# A minibinder for a K Homology domain-containing protein

Our target was a K Homology domain-containing protein from unclassified Methanosarcinales, or possibly one domain of it: MLRVADVINAIGRGFSPENAFLLLDDESLLFDVISIAHLTPKTLKRIKGRVIGRNGRTRRVIEDVTGVKISVYGKSIGIIGYPHQAIAAHDAIEMLINGSPHSAVYSFLEKKQRAEERFFFADDKRR

And this was our starting minibinder, 64 residues long: MTKEELKEKLRLVWKNGKLPPELEKFLKENGVSVEEIEKFVAFVKANNSELVEFLKEKEKEEKQ

The two are predicted to dock like this:
Amino acid sequence: MLRVADVINAIGRGFSPENAFLLLDDESLLFDVISIAHLTPKTLKRIKGRVIGRNGRTRRVIEDVTGVKISVYGKSIGIIGYPHQAIAAHDAIEMLINGSPHSAVYSFLEKKQRAEERFFFADDKRR
Amino acid sequence: MTKEELKEKLRLVWKNGKLPPELEKFLKENGVSVEEIEKFVAFVKANNSELVEFLKEKEKEEKQ
Repeated sequence: MLRVADVINAIGRGFSPENAFLLLDDESLLFDVISIAHLTPKTLKRIKGRVIGRNGRTRRVIEDVTGVKISVYGKSIGIIGYPHQAIAAHDAIEMLINGSPHSAVYSFLEKKQRAEERFFFADDKRR
Repeated sequence: MTKEELKEKLRLVWKNGKLPPELEKFLKENGVSVEEIEKFVAFVKANNSELVEFLKEKEKEEKQ
């Protein structure tokens, strides 16, 4: 019952249905939302651009390191993942919101990289 | 409604861009707020190119 609301919220915040349905299938997954509705329209646009990054690079790095799914849509940033990974992704995104350089965020994520249990890394790829 | 039935209905909403009134009622009865439903509908409509196709059935039969 409670998970139905999470699924609807996830889709409404830009997640694909398949990603949102993970919340129904695995009750260990967390759906976390970082609201950026308090930011001015100018700042909101800039923050969304920072979280996504050029060609989606920043979002991809966060997802690859933490194993979460991230959606940037509207006035929020959504995260689906297991609690420890979702906390790491949340912290990284908060750093971006607060103006931290991308290099500092990547260094933070490197320290968190020991959470590599995510199946998203089936093919050993980049670093 | 079972989890699988819910998933199937939501997939159709996502593809069709419309939230049937019966499904909307079900969501409200299961704790989804009006605000949450509105965000869901807005996203689905914005992301659904097939809704545009309903009005172009002359060309539509060739589909995309």

The structures and outcomes here were all computed, so please take every effect on binding as a prediction and none as a measurement.

Let's look at the site. One target helix offered a hydrophobic strip of V4, A5, I8 and I11, with N9, G12 and R13 alongside and the strand residue Y73 near its end. A second target helix presented P17, F21 and L24, bordered by the acidic E18 and D25. The binder's first helix lay mainly against this second patch, while its other two helices and the loop between them covered the strip.

At each step, a script mutated the best design so far, which I'll call the incumbent.

## The acidic border and the hydrophobic strip

In step 1 the binder was given K7D and F43Y, and it was predicted to bind far worse. Binder K7 had rested on target F21 and L24 and formed a salt bridge with D25, while binder F43 had covered target I11, G12, G14 and Y73. An aspartate facing that acid could be repelled, but the variant had no reliable placement, and either mutation might have been responsible.

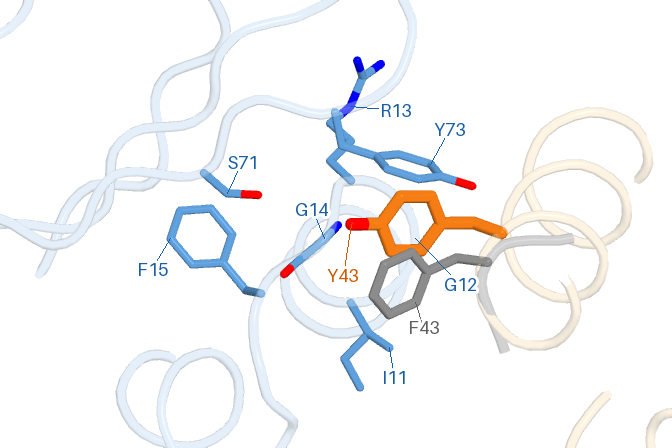
F43Y laid onto the earlier pose near target I11, G12, G14 and Y73, with the old side chain gray, the new one orange and target residues blue. Throughout, dashed lines are the polar contacts of just the one model drawn; a bond that most other predictions lack is treated as absent in the text.

Step 2 was L27F, and versus the incumbent it bound about equally well in the model. The leucine had touched target I8, and the larger ring reached V4 too. Meanwhile, binder L6 traded target V4 for L24, so the contacts may simply have been redistributed. The starting design stayed in place.

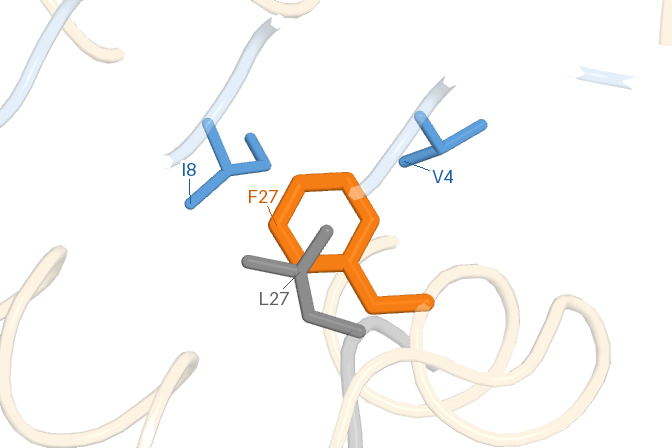
L27F beside target V4 and I8.

Step 3 paired K3M with L27E, and the computed outcome was a greatly destabilized complex. No dependable pose emerged, so we have only the old contacts to reason from. Methionine could not supply the hydrogen bond from binder K3 to the backbone of target L24, and glutamate put a charge where leucine had met the hydrophobic target I8.

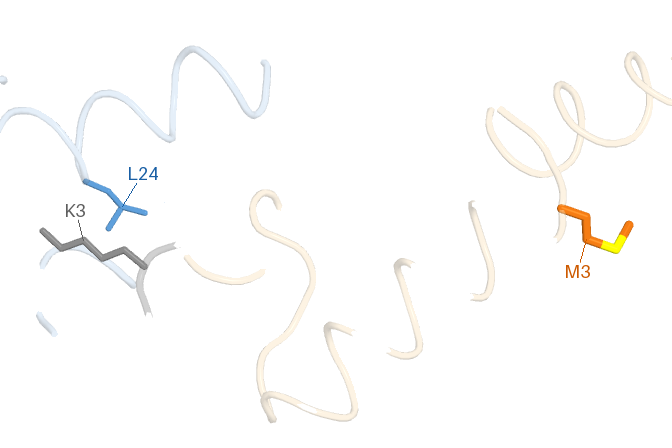
K3M laid onto the earlier pose, next to target L24.

For the R11Y and E36T variant in step 4, predicted affinity fell. Binder R11 had paired with target E18 and leaned on F21, and binder E36 had hydrogen-bonded to target N9. Tyrosine lacked the charge and threonine perhaps the reach, though where this variant sat was uncertain.

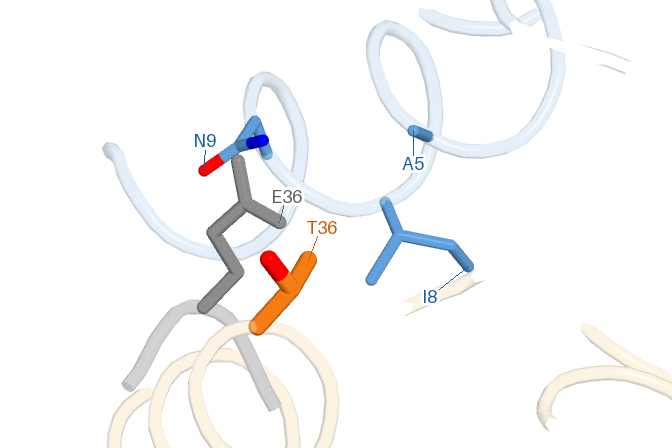
E36T with target A5, I8 and N9.

In step 5, K7Y alone was predicted to hinder binding severely. The model could not place the variant with confidence. Plausibly, the ring was a poor substitute for a lysine that offered both a flexible hydrocarbon stem to target F21 and L24 and a positive tip to D25.

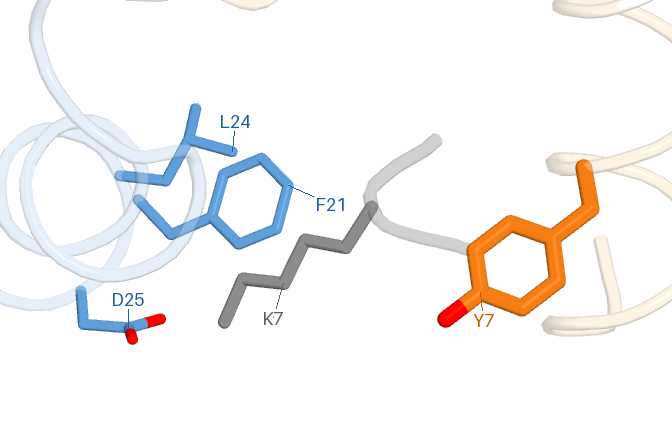
K7Y laid onto the earlier pose, facing target F21, L24 and D25.

## Around the rim of the site

With N30Q and K39Q in step 6, the modelled complex seemed more tightly bound. Binder residue 30, now longer, moved from target M1 to V4. Binder K39 had sat close to the equally positive target R13, whereas the neutral glutamine settled against target G12. Better packing or less repulsion could each have helped, and both mutations went forward in the new incumbent.

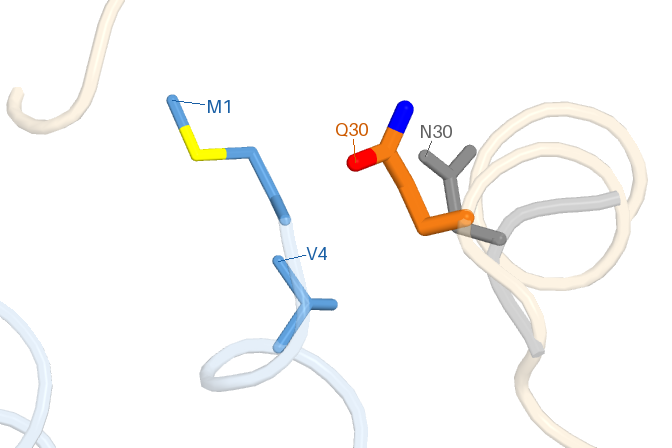
N30Q near target M1 and V4.

When that binder was given R11L in step 7, it was expected to bind worse. Leucine kept the contact with target F21 and added P17, and binder K3 and L6 gained packing against target L24. But the salt bridge to target E18 was gone, and apparently the extra packing did not make up for it.

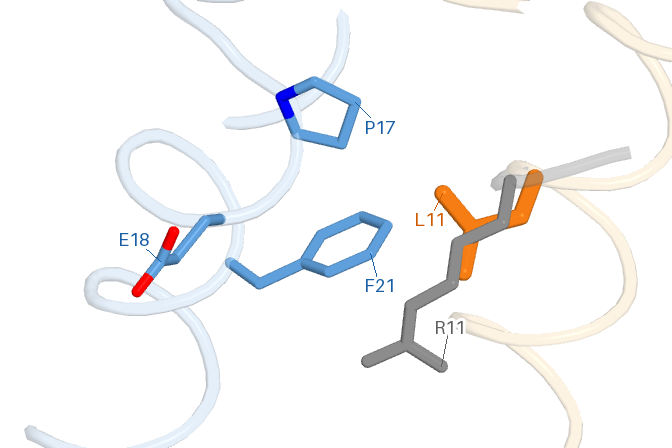
R11L among target P17, E18 and F21.

Step 8 brought A46H, N47H and L55R, and versus the incumbent this variant was predicted to bind better. Binder A46 had made no lasting contact, but histidine reached target Y73, a reasonable partner for another ring. Binder positions 47 and 55 had no stable contact before or after, and binder K3 exchanged its hydrogen bond to target L24 for a salt bridge with D25. We can't credit any one mutation, and all three joined the incumbent.

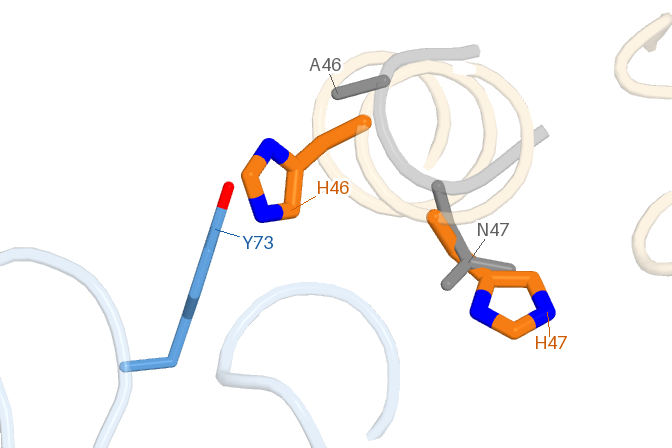
A46H and N47H, shown with target Y73.

## The third helix and the central strip

The computed outcome of step 9, with K3N, Q30M and F40V, was a much less stable complex. Binder N3 lost the salt bridge to target D25 and only grazed L24, and binder residue 30 went from target V4 back to M1. Valine still met target I8 and I11, but binder V32 lost target V4 and binder F43 lost target I11, which suggests a loosening along the strip.

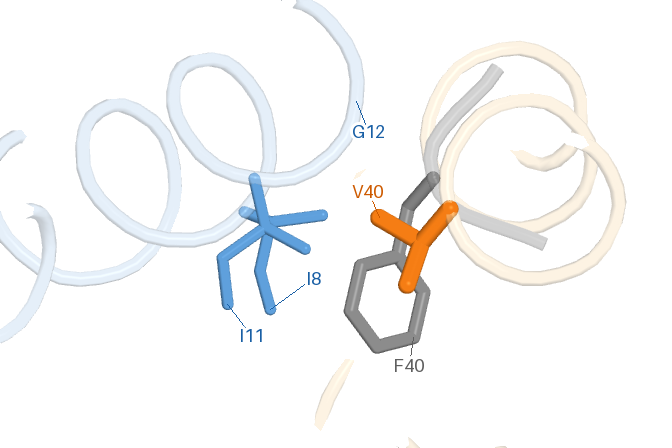
F40V over target I8, I11 and G12.

For the Q39V, F40L and F43W variant in step 10, predicted affinity fell sharply. Valine gave up the hydrogen bond that binder Q39 made to the backbone of target G12, and leucine held target I8 without I11. Tryptophan gained a hydrogen bond to the backbone of target I11 but left G14 and Y73. Binder L10, Q30 and V32 also lost contacts, so the new shapes may have fitted the strip poorly.

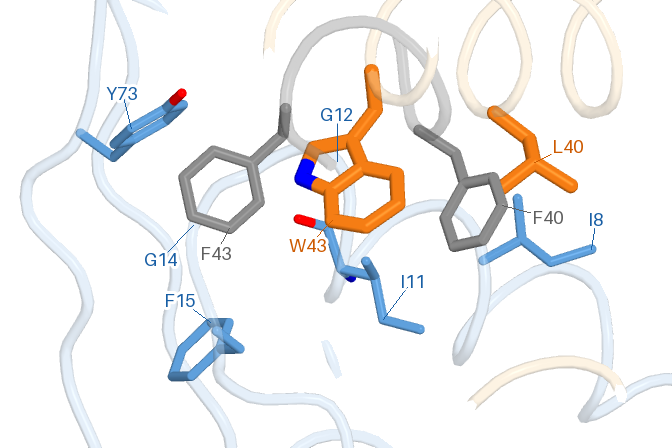
F43W and F40L with target I8, I11, G12, G14 and Y73.

In step 11, L6K and E36M greatly hindered binding in the model. Binder L6 had rested on target V4, an unpromising neighbor for a charge, and binder E36 had only brushed target A5, I8 and N9 in this incumbent. You might suspect the lysine, but there was no trustworthy pose to check that against.

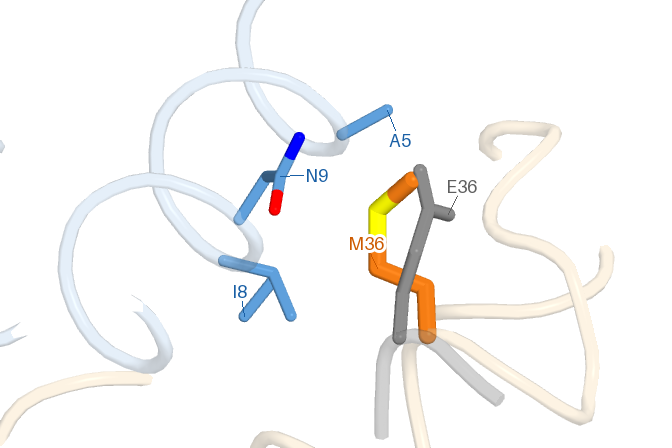
E36M alongside target A5, I8 and N9.

With F40M alone in step 12, the modelled complex seemed more tightly bound, and this became the incumbent. Methionine touched target I8 and I11 just as phenylalanine had, and binder W14 actually lost a contact with target I11. So the contacts don't explain the gain. Perhaps a long, flexible side chain fitted more comfortably against the branched isoleucines.

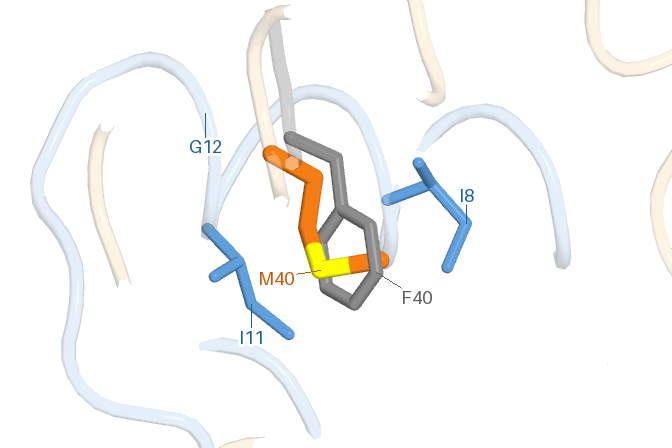
F40M against target I8, I11 and G12.

## Across both target helices

In step 13 the binder was given K7Y and L10V, and it was predicted to bind worse. This time the tyrosine could be placed: it touched target P17, E18 and F21 and hydrogen-bonded to E18, but gave up L24 and the D25 salt bridge. Binder residue 10 kept target F21 and swapped I8 for P17, so it no longer spanned the two target helices. Either loss could have mattered.

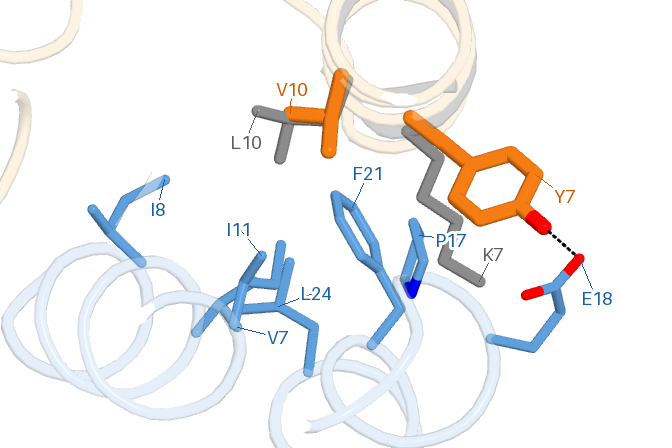
K7Y and L10V with target I8, P17, E18, F21 and L24.

Step 14 combined Q30R, Q39V and M40L, and versus the incumbent it bound far worse in the model. Arginine left target V4 and found no consistent partner. Valine touched target G12 but could not hydrogen-bond to it, while leucine retained target I8 and I11 and binder W14 regained target I11. The lost glutamine contacts offer one explanation, though leucine's branched shape may also have contributed.

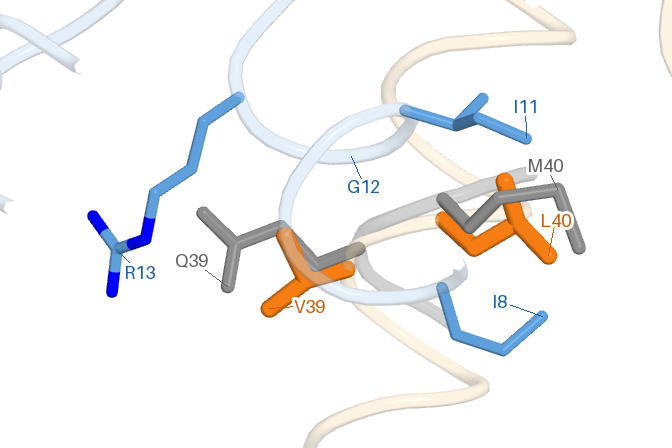
M40L and Q39V near target I8, I11, G12 and R13.

The predicted outcome of Q30N, Q39E and M40F, in step 15, was a strongly destabilized complex. Binder N30 only skimmed target M1 and V4. Binder E39 lost the hydrogen bond to target G12 and made no salt bridge with R13, despite the opposite charge. Phenylalanine kept target I8 and I11 but reversed the favorable mutation of step 12, and binder H46 came away from target Y73.

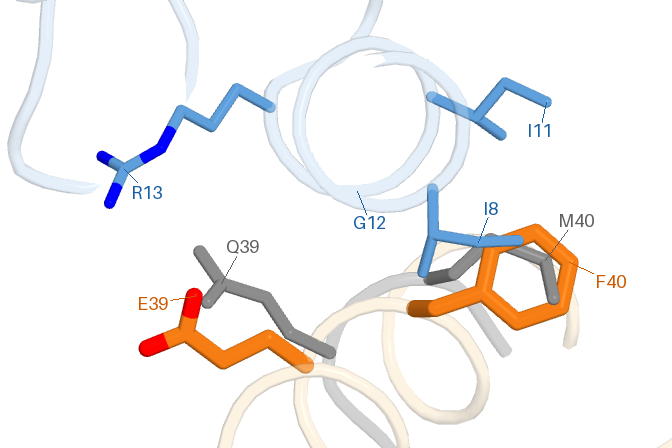
M40F and Q39E beside target I8, I11, G12 and R13.

For the W14F and E36Q variant in step 16, computed affinity fell. The smaller ring at binder position 14 still lay on target P17, but glutamine lost the hydrogen bond to target N9 and only brushed A5, I8 and N9. The cost could have come from that bond or from the reduced aromatic surface.

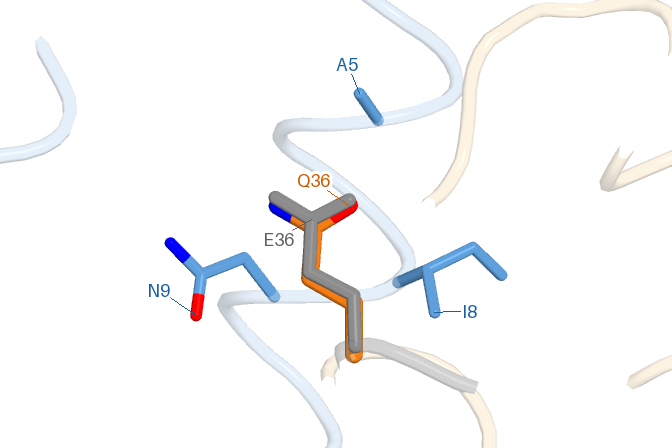
E36Q facing target A5, I8 and N9.

In step 17, V32N, A42G and F43W were predicted to hinder binding badly. Binder V32 had nestled among target V4, A5 and I8, and the polar asparagine held none of them. Glycine, which tends to weaken helices, lost alanine's faint touch on target Y73. The whole binder shifted, with residue 43 moving from target I11, G14 and Y73 to I8 and N9. New contacts along the binder's first helix apparently did not compensate.

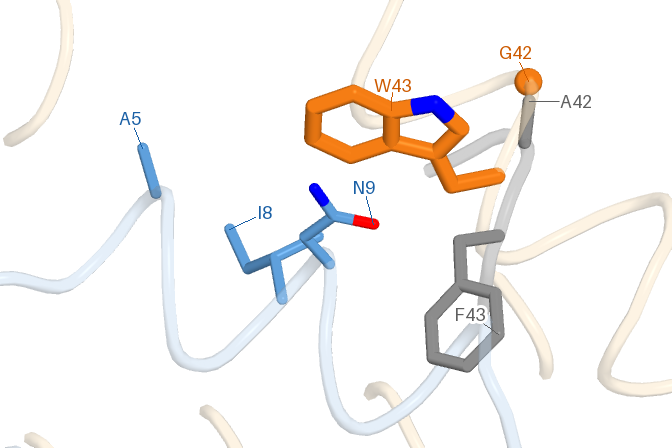
F43W and A42G near target A5, I8 and N9, with the old binder laid onto the new pose.

With K7R, L27F and Q30G in step 18, the modelled complex seemed far more loosely bound. Arginine preserved the salt bridge to target D25 but lost L24, and binder K3 lost its own bridge to that aspartate. Glycine gave up target V4. Binder F27 again touched target V4 and I8, and since it had been roughly neutral in step 2, the other two mutations are likelier suspects.

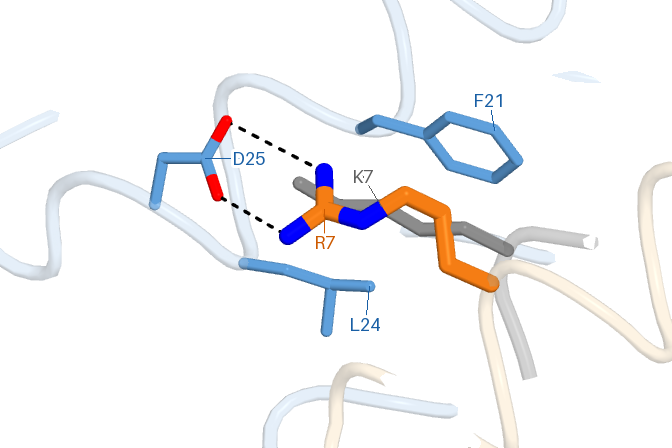
K7R with target F21, L24 and D25.

In step 19 the binder was given L10W, L27F and E36Q, and it was expected to bind far worse. Yet tryptophan added target V4, V7 and I11 to leucine's I8 and F21, phenylalanine added target V4, and this time glutamine kept the hydrogen bond to target N9. Binder L6 did lose target V4. Two larger rings may have crowded the interface, but the contacts alone don't account for so large a drop.

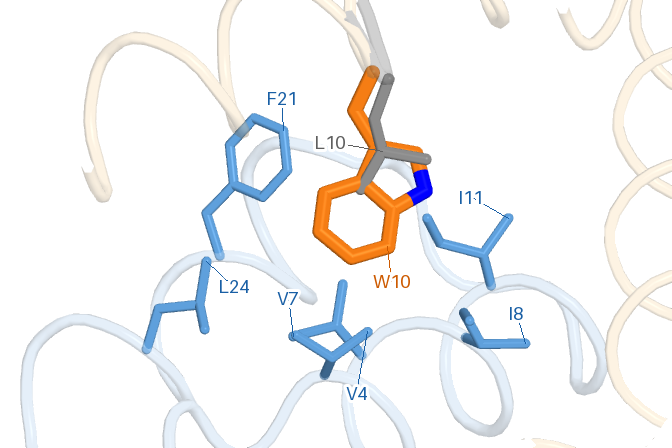
L10W among target V4, V7, I8, I11, F21 and L24.

## The interface as a whole

The best design was therefore the incumbent from step 12, carrying N30Q, K39Q, F40M, A46H, N47H and L55R. It was predicted to bind far better than the starting design, and its interface was modelled with confidence.

Here is its sequence: MTKEELKEKLRLVWKNGKLPPELEKFLKEQGVSVEEIEQMVAFVKHHNSELVEFRKEKEKEEKQ

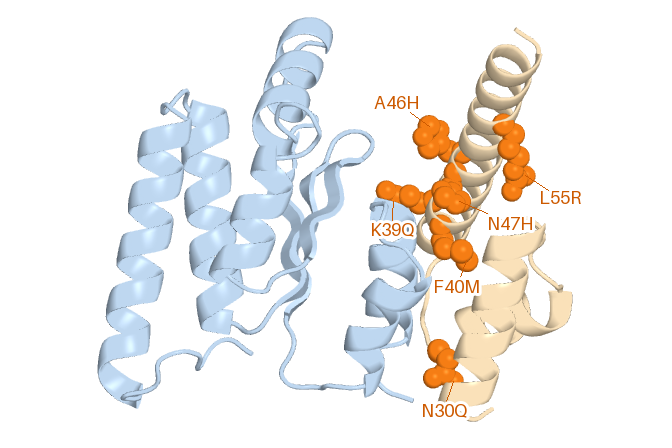
The whole final complex, with the target pale blue, the binder pale orange and the side chains that differ from the start as orange spheres.

So what did this target want? At the center, the predictions favored closely fitting hydrophobic side chains, with binder L6, L10, L27, V32, M40 and F43 covering target V4, I8 and I11. Methionine at binder position 40 was the only gain traced to a single mutation.

Along the acidic border, they favored long, positive side chains: binder K3 and K7 for target D25, and binder R11 for target E18. Around the rim, the favored design set binder Q30 against target V4, and hydrogen-bonded binder E36 to target N9 and binder Q39 to the backbone of target G12. It also laid the rings of binder W14 and H46 on target P17 and Y73. These rim preferences came from combined mutations, so hold them more loosely.

Finally, the predictions argued against trading the salt bridges for packing. More tentatively, they disfavored charged or polar residues at binder positions 6, 27 and 32, valine or leucine at 40, and tryptophan at 10 or 43. Touching more of this target did not, by itself, improve predicted binding.